Substitutions in a nanobody against a DUF3846 domain

The target is a DUF3846 domain-containing protein from Burkholderia.

Target sequence: MVEVVRVNAQRETLALEGLTEFEILRALQNAVGGYIQVLRLRDGSIMVANEDGDIRNLPYNALASGLAGDQIVGDVVVMSDAEMRKYMGD

Starting nanobody, numbered sequentially rather than by an antibody scheme: QVQLAESGGGLVQPGGSLRLSCSASGGFFVFYTMGWYRQAPGKQRELVASIAGSNVGRTNYADSVKGRFTISRDNVEKRVYLEMNNLKPEDTAVYYCNAGLVDSDYWGQGTQVTVSS

Computed backbone of the complex, before any changes:
């Protein structure tokens, strides 16, 4: 399940089924509030985060940081490896 | 699987210009950071320029090519370009197209650029 993990710890489903490549990119950018970067998590899943988060002074995301084992700021998207392959191209 | 094919290399005189092109197939092109690397004989492969996968594409350039080279991409046609101006003999190398996403890393076969009198 592809989820948005908010800085306020709210989790929301992000619906990507049936979207085109460009619509998926736009959905991910909208969820993180800007340009994206992609991080591999220890469990093999991935996290999509704002690539400019530090420069833009986005707020600390405690839940996302715990998942990543590193300091993460802003709202993020989390998905499984299988979901990454399906929605982001492999 | 992403497959990359470069073209546009050749022999050019110093001060001349070339435009390299790279076509991509497979994968969702828009998510890959695209790049041009080069390798001269006896040297390590080095980054020349990169362009992020976002719609507006953030660029990065090696200091040695800033102001002379311009990277761009066409997400519809799935192509990336390197416009090389004011070429110098030290730009002589095999130029490689690269596509990266997380732990995926794909390379083309390379195209030779030779800058010589």
């Amino acid at each position: 399940m592809v989820e948005v993990v908010r800085v306020n710890a709210q989790r929301e489903t992000l619906a990507l089924e049936g979207l085109t490549e460009f619509e998926i990119l736009r959905a991910l950018q909208n969820a993180v509030g800007g340009y994206i970067q992609v991080l591999r998590l220890r469990d093999g899943s991935i996290m999509v985060a704002n690539e400019d988060g530090d420069i833009r002074n986005l707020p600390y995301n405690a839940l996302a940081s715990g998942l990543a084992g590193d300091q993460i700021v802003g709202d993020v998207v989390v998905m499984s490896d299988a979901e990454m392959r399906k929605y982001m191209g492999d | 699987q992403v497959q990359l094919a470069e073209s546009g290399g050749g022999l050019v005189q110093p001060g001349g210009s070339l435009r390299l092109s790279c076509s991509a197939s497979g994968g969702f092109f828009v998510f890959y950071t695209m790049g041009w690397y080069r390798q001269a004989p006896g040297k390590q492969r080095e980054l020349v320029a990169s362009i992020a996968g976002s719609n507006v594409g953030r660029t990065n350039y090696a200091d040695s090519v800033k102001g002379r080279f311009t990277i761009s991409r066409d997400n519809v046609e799935k192509r990336v370009y390197l416009e090389m101006n004011n070429l110098k003999p030290e730009d002589t190398a095999v130029y490689y197209c690269n596509a990266g996403l997380v732990d995926s890393d794909y390379w083309g076969q390379g195209t030779q650029v030779t800058v010589s009198s």

All structures and binding effects described here are computed, and none is measured.

The first step is Asn55→Asp in the binder's CDR2, where the asparagine grazes target Leu25 and Gln29. The modeled complex suggests that binding stays about the same. Aspartate keeps these faint contacts and brushes target Tyr35, apparently too lightly to matter. The starting design remains the template, the best design so far.

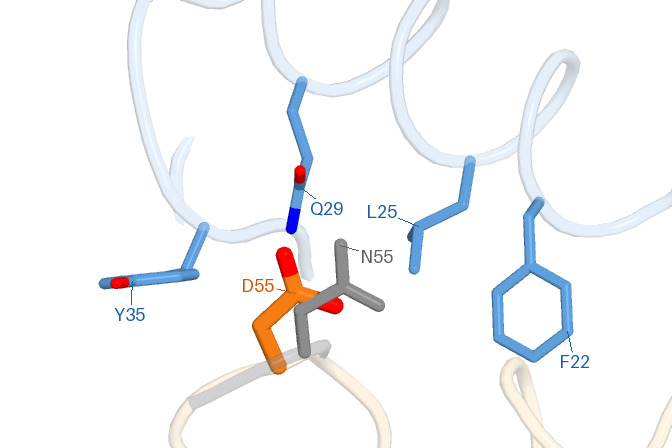
Asn55→Asp near target Leu25, Gln29 and Tyr35, with the old side chain gray, the new one orange and target residues blue. The close-ups each come from a single predicted structure, whose polar contacts are dashed; the text counts only contacts that most of the models share.

Next comes Val30→Arg + Phe31→Val + Val56→Ala. In CDR1, Val30 lies against target Glu21, Phe22 and Leu25 and hydrogen-bonds to Glu21 through its backbone, while Phe31 nestles among target Ile24, Leu25, Leu28, Ile36 and Met88. Val56, in CDR2, touches target Tyr35. Binding is tentatively predicted to be reduced, and the template stands. The variant has no reliable modeled position. Lost hydrophobic packing is a plausible cause, but no single substitution can be blamed.

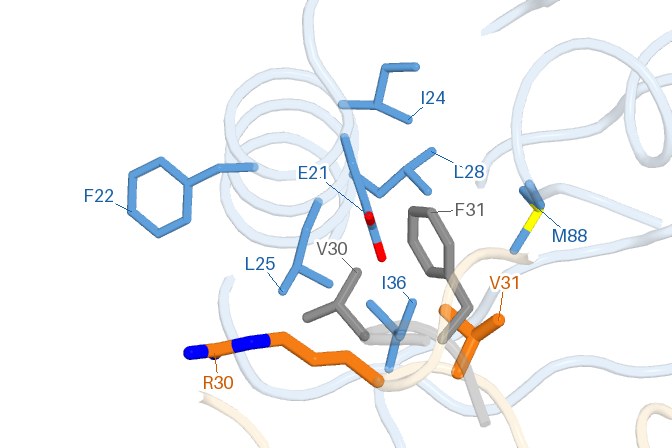
Phe31→Val and Val30→Arg beside target Glu21, Phe22, Leu25 and Ile36.

Ser54→Ala alters a CDR2 residue that skims target Leu25, Gln29 and Tyr35. The predicted interaction is essentially unaffected, so serine stays. Alanine rests on target Ile36 and makes a backbone hydrogen bond to Gln29, while binder Asn55 settles against Tyr35. The serine hydroxyl seems dispensable here.

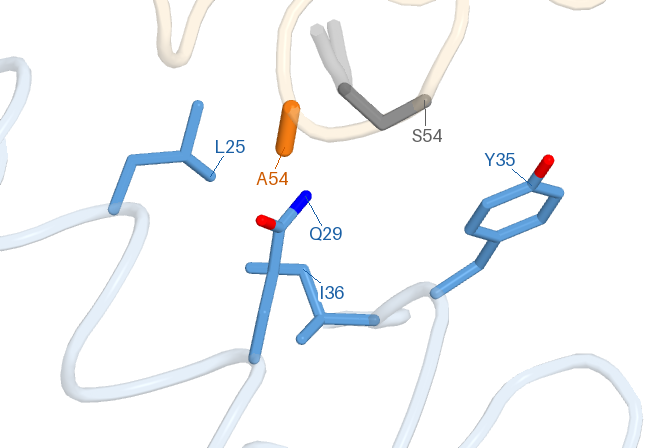
Ser54→Ala near target Gln29, Tyr35 and Ile36.

Phe31→Asp + Leu101→Gln + Tyr106→Phe combines a change at the hydrophobic patch with two in CDR3, where Leu101 only brushes target Met88 and Tyr106 target Asp90. The predicted outcome is a large loss of binding, and the variant is dropped. It cannot be placed with confidence. A charge among hydrophobic residues is the natural suspect, though this step does not isolate it.

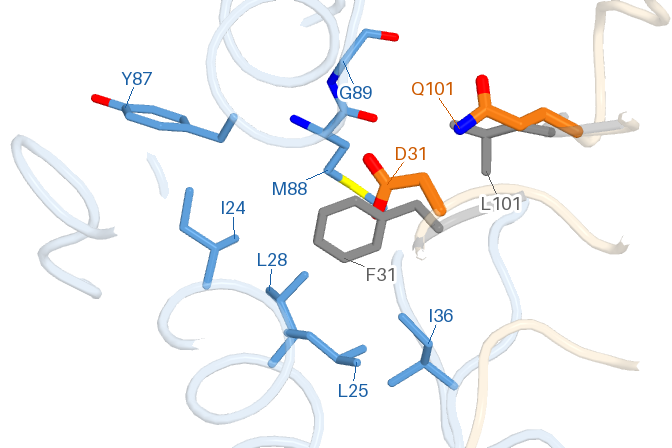
Phe31→Asp and Leu101→Gln, laid onto the template's pose, near target Leu25, Ile36 and Met88.

Val102→Leu lengthens a CDR3 side chain that lies on target Val38 and Arg40. The model suggests that this tightens binding. Leucine keeps both contacts and also reaches target Leu39 and Met84, so its extra carbon probably covers nonpolar surface that valine leaves open. Leu102 enters the template.

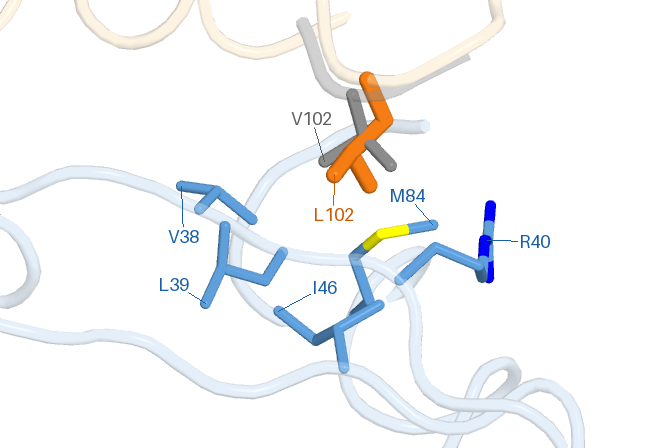
Val102→Leu against target Val38, Leu39, Arg40 and Met84.

Phe31→Asp alone replaces the ring held among target Ile24, Leu25, Leu28, Ile36 and Met88. Predicted binding is greatly reduced, with no dependable pose, and Phe31 stays. This substitution could by itself explain the earlier loss with Gln101 and Phe106. Aspartate probably leaves the patch unfilled and would have to shed water without gaining a polar partner.

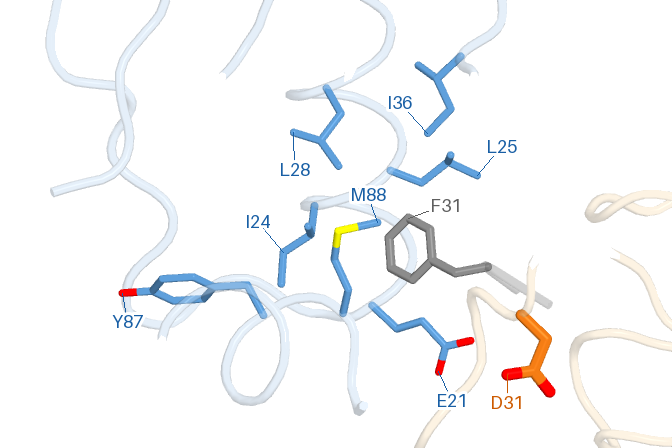
Phe31→Asp, laid onto the template's pose, among target Ile24, Leu25, Leu28, Ile36 and Met88.

Val30→Asn + Tyr32→Ser + Ser54→Val changes both CDR1 and CDR2. Val30 covers target Glu21, Phe22 and Leu25, and Tyr32 hydrogen-bonds to the backbone of target Gly89. In this template, Ser54 touches target Ile36 and bonds through its backbone to Gln29. The predicted interaction suffers badly, and none of the three is kept. No trustworthy pose emerges. A polar residue at 30, a shorter one at 32 and a branched one at 54 could each contribute.

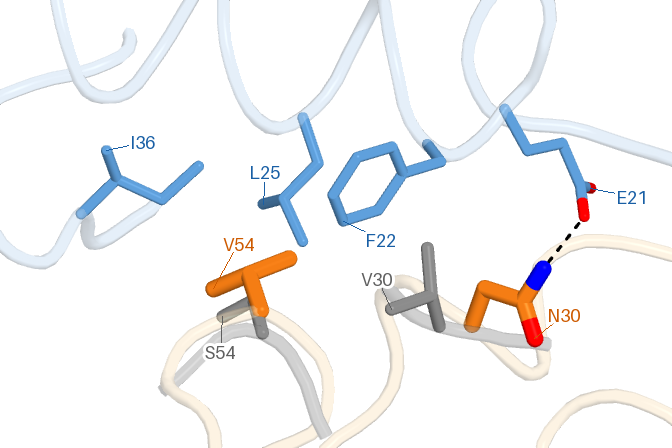
Val30→Asn and Ser54→Val near target Glu21, Phe22, Leu25 and Ile36.

Phe28→Lys replaces a CDR1 ring lying against target Glu21, Tyr87 and Met88. The computed outcome is a gain in binding. Lysine preserves that packing, hydrogen-bonds to the backbone of target Lys86 and pairs backbone to backbone with Gly89, although binder Tyr32 loses its own bond to Gly89. A long aliphatic stem with an amine tip probably suits this helix end, where backbone carbonyls are exposed. Lys28 is carried forward.

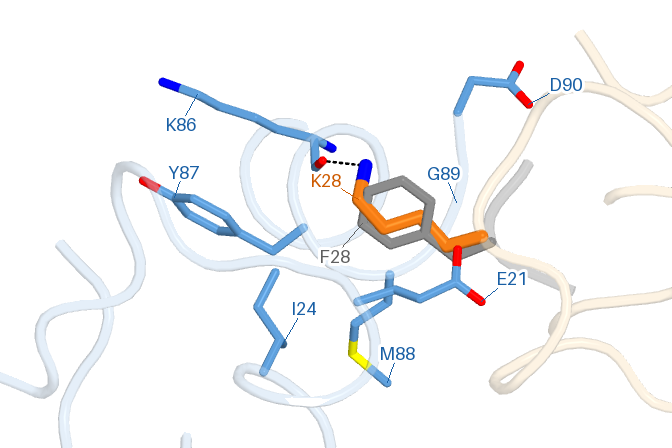
Phe28→Lys beside target Glu21, Lys86, Tyr87, Met88 and Gly89.

Lys28→Tyr exchanges that lysine, with its bonds to target Lys86 and Gly89, for another ring. The modeled complex suggests looser binding, so lysine remains. Tyrosine contacts target Glu21, Tyr87, Met88 and Gly89 but makes neither bond, and binder Leu102 slips off target Met84. Both aromatic residues thus trail lysine, which suggests that the hydrogen bonds matter more than bulk.

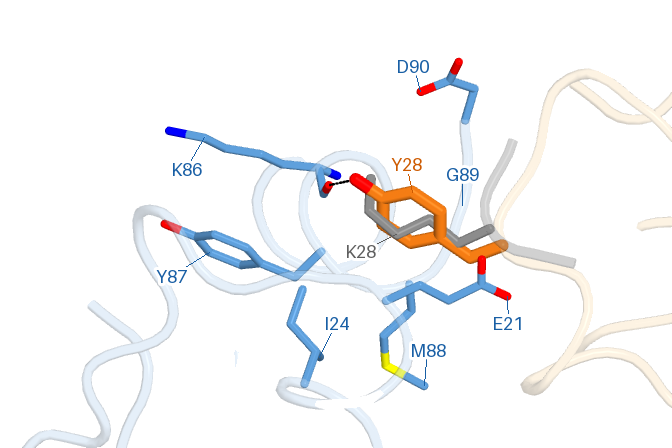
Lys28→Tyr beside target Lys86, Tyr87, Met88 and Gly89.

Gly57→Arg adds a side chain at a CDR2 position with no lasting target contact. Binding is predicted to improve, and Arg57 joins the template. The arginine makes no lasting contact either, so the contacts do not explain the gain. An effect on loop shape or a distant attraction to the acidic target is conceivable.

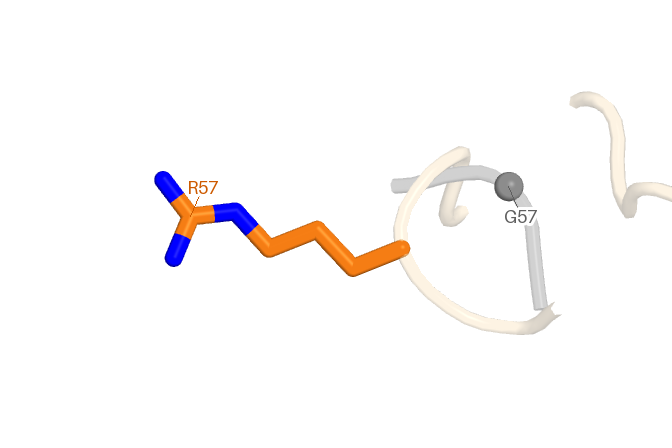
Gly57→Arg, with no target residue close enough to be drawn.

In Gly27→Ile + Asn55→Asp + Val56→Leu, the CDR1 glycine grazes target Glu21, Gly89 and Asp90. Asn55 now rests on target Tyr35 and hydrogen-bonds to Glu51, while Val56 has no consistent partner. The predicted interaction is little affected, and the template is retained. Ile27 and Leu56 add no firm contacts, but binder Val2 meets target Asp90 and Lys28 meets Gly89. Asp55 loses the hydrogen bond and sits near the like charges of target Glu51 and Asp52, so repulsion may offset gains elsewhere.

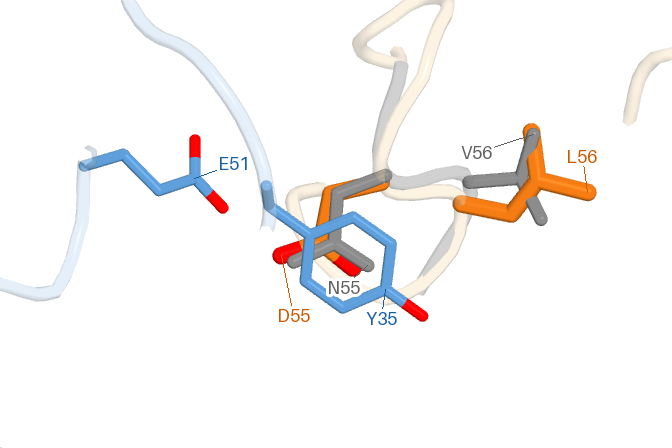
Asn55→Asp and Val56→Leu near target Tyr35 and Glu51.

Tyr106→Pro replaces a CDR3 residue that, in this template, hydrogen-bonds to target Asp90. The predicted result is a large loss of binding, and proline is rejected. It makes no stable contact, and binder Leu102 loses target Met84. That more distant change suggests that proline's constrained backbone distorts the loop.

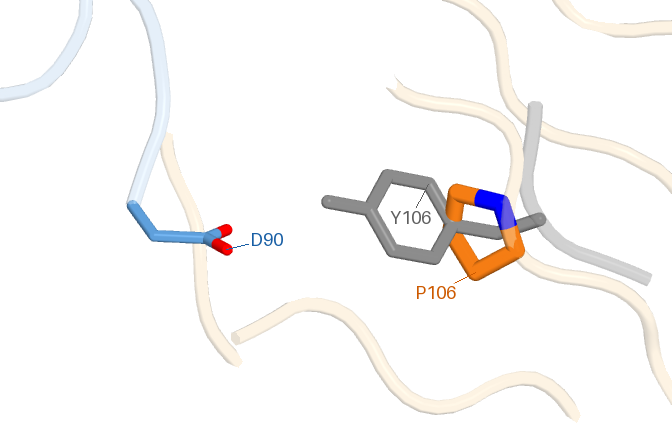
Tyr106→Pro near target Asp90.

Tyr106→Phe removes only the hydroxyl from the same residue. The model suggests no real change in binding, and tyrosine stays. Phenylalanine has no persistent contact with target Asp90, so the hydrogen bond seems worth little. Proline's cost more likely comes from losing the ring or disturbing the backbone.

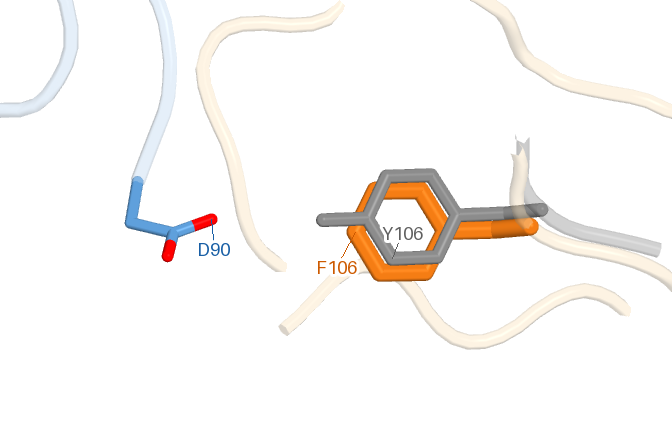
Tyr106→Phe near target Asp90.

Ser54→Gly + Val56→Leu + Tyr106→Phe follows. Ser54 now touches target Ile36 and hydrogen-bonds to its backbone, Val56 is free of steady contacts, and Tyr106 bonds to target Asp90. Predicted binding is much reduced, and the variant is discarded. Gly54 makes a backbone bond to target Gln29 but leaves Ile36, Leu56 grazes target Leu25, Phe106 loses Asp90, and binder Val30 comes off Leu25. Since Leu56 and Phe106 have each appeared in neutral variants, suspicion falls on glycine, which lacks the side-chain carbon that serine and alanine share.

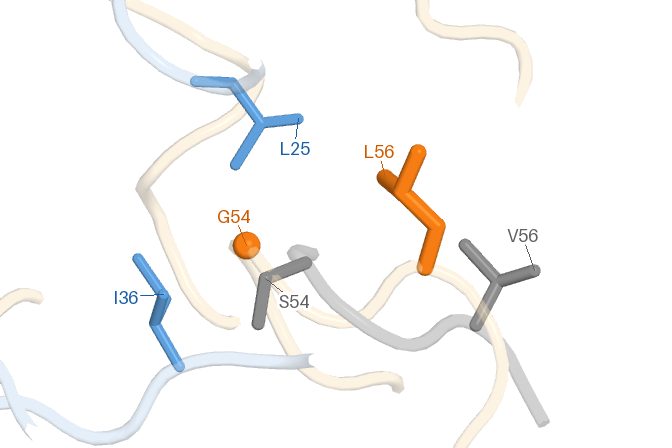
Ser54→Gly and Val56→Leu near target Leu25 and Ile36.

Gly27→Ile + Val56→Leu + Tyr106→Phe again starts from a glycine skimming target Glu21, Gly89 and Asp90, an unengaged valine and a tyrosine bonded to Asp90. The predicted interaction benefits, and all three enter the template. Phe106 and binder Val2 now lie against Asp90, while binder Arg58 loses a salt bridge to target Asp52. Ile27 still touches only lightly, and Leu56 has no regular partner. Closer packing around the target's C-terminus may help, but the credit belongs to the combination.

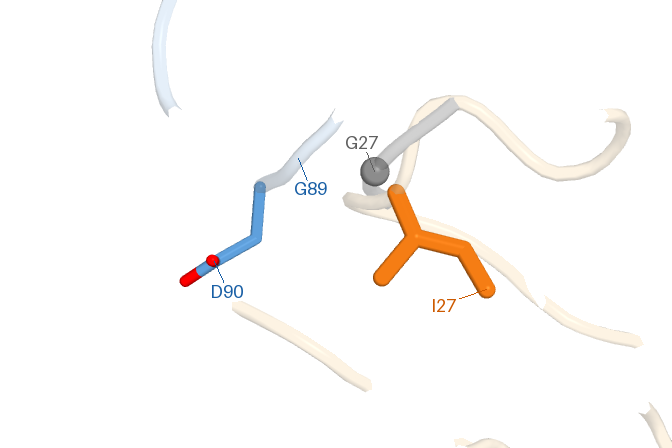
Gly27→Ile near target Gly89 and Asp90.

Ile27→Glu + Tyr32→Lys + Phe106→Arg places charges around that terminus. Ile27 brushes target Glu21, Gly89 and Asp90, Tyr32 lies on Gly89 and bonds to the Asp90 backbone, and Phe106 rests on Asp90. The computed outcome is a severe loss of binding, so the template is unchanged. The variant finds no convincing placement. Losing two rings and putting glutamate near acidic residues are both possible causes.

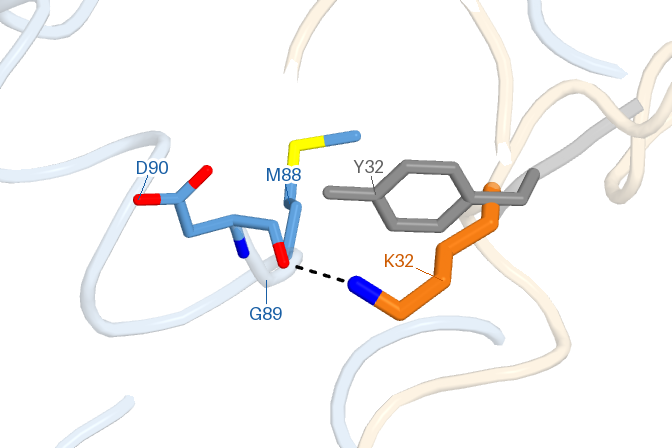
Tyr32→Lys near target Met88, Gly89 and Asp90.

Tyr32→Phe + Leu101→Pro + Phe106→Arg changes the same two rings at target Gly89 and Asp90, along with a leucine that grazes target Met84, Met88 and Gly89. The modeled complex suggests much looser binding, and the variant is set aside. Phe32 shifts onto Met88 without the hydrogen bond, and neither Pro101 nor Arg106 holds a contact. Binder Val2 leaves Asp90, and Lys28 loses target Lys86 and Tyr87. New backbone bonds from binder Gly26 to Asp90 and from Lys28 to Met88 apparently do not compensate. Proline may again distort CDR3, though its effect is not isolated.

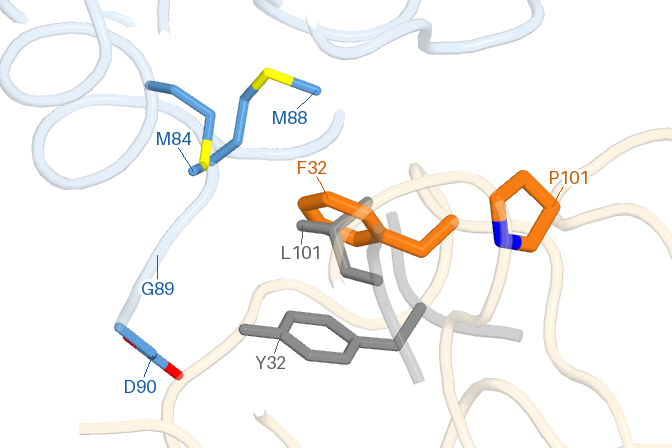
Tyr32→Phe and Leu101→Pro near target Met84, Met88, Gly89 and Asp90.

The best design overall carries Gly27→Ile + Phe28→Lys + Val56→Leu + Gly57→Arg + Val102→Leu + Tyr106→Phe. It is predicted to bind far better than the starting nanobody, with a confidently modeled interface.

Final sequence: QVQLAESGGGLVQPGGSLRLSCSASGIKFVFYTMGWYRQAPGKQRELVASIAGSNLRRTNYADSVKGRFTISRDNVEKRVYLEMNNLKPEDTAVYYCNAGLLDSDFWGQGTQVTVSS

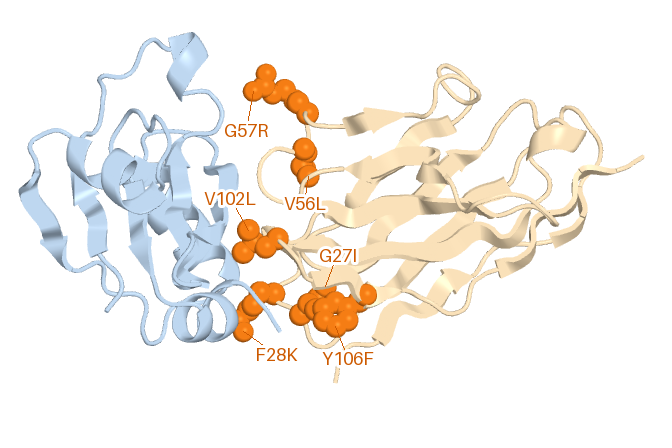
The final complex, with the target pale blue, the binder pale orange and side chains that differ from the start as orange spheres.

For this target, the predictions favor two hydrophobic anchors on the binder. Phe31, flanked by Val30, fills the patch around target Leu25, Ile36 and Met88, and leucine at 102 outperforms valine on the surface around target Val38, Leu39 and Met84. They also favor lysine over a ring at binder position 28, where it bonds to the target backbone, and a small side chain at 54. Arg57 helps for reasons that remain unclear.

Around these anchors, the best model keeps binder Tyr32 and Phe106 at the target's C-terminus and Asn55 bonded to target Glu51. Binder Arg58, Lys78 and Asp103 form salt bridges with target Glu51, Glu21 and Arg40, respectively, though none is tested by substitution. The predictions argue most clearly against aspartate at binder position 31 and proline at 106. On the weaker evidence of combined substitutions, they also disfavor glycine at 54, proline at 101 and charged replacements for the rings at 32 and 106.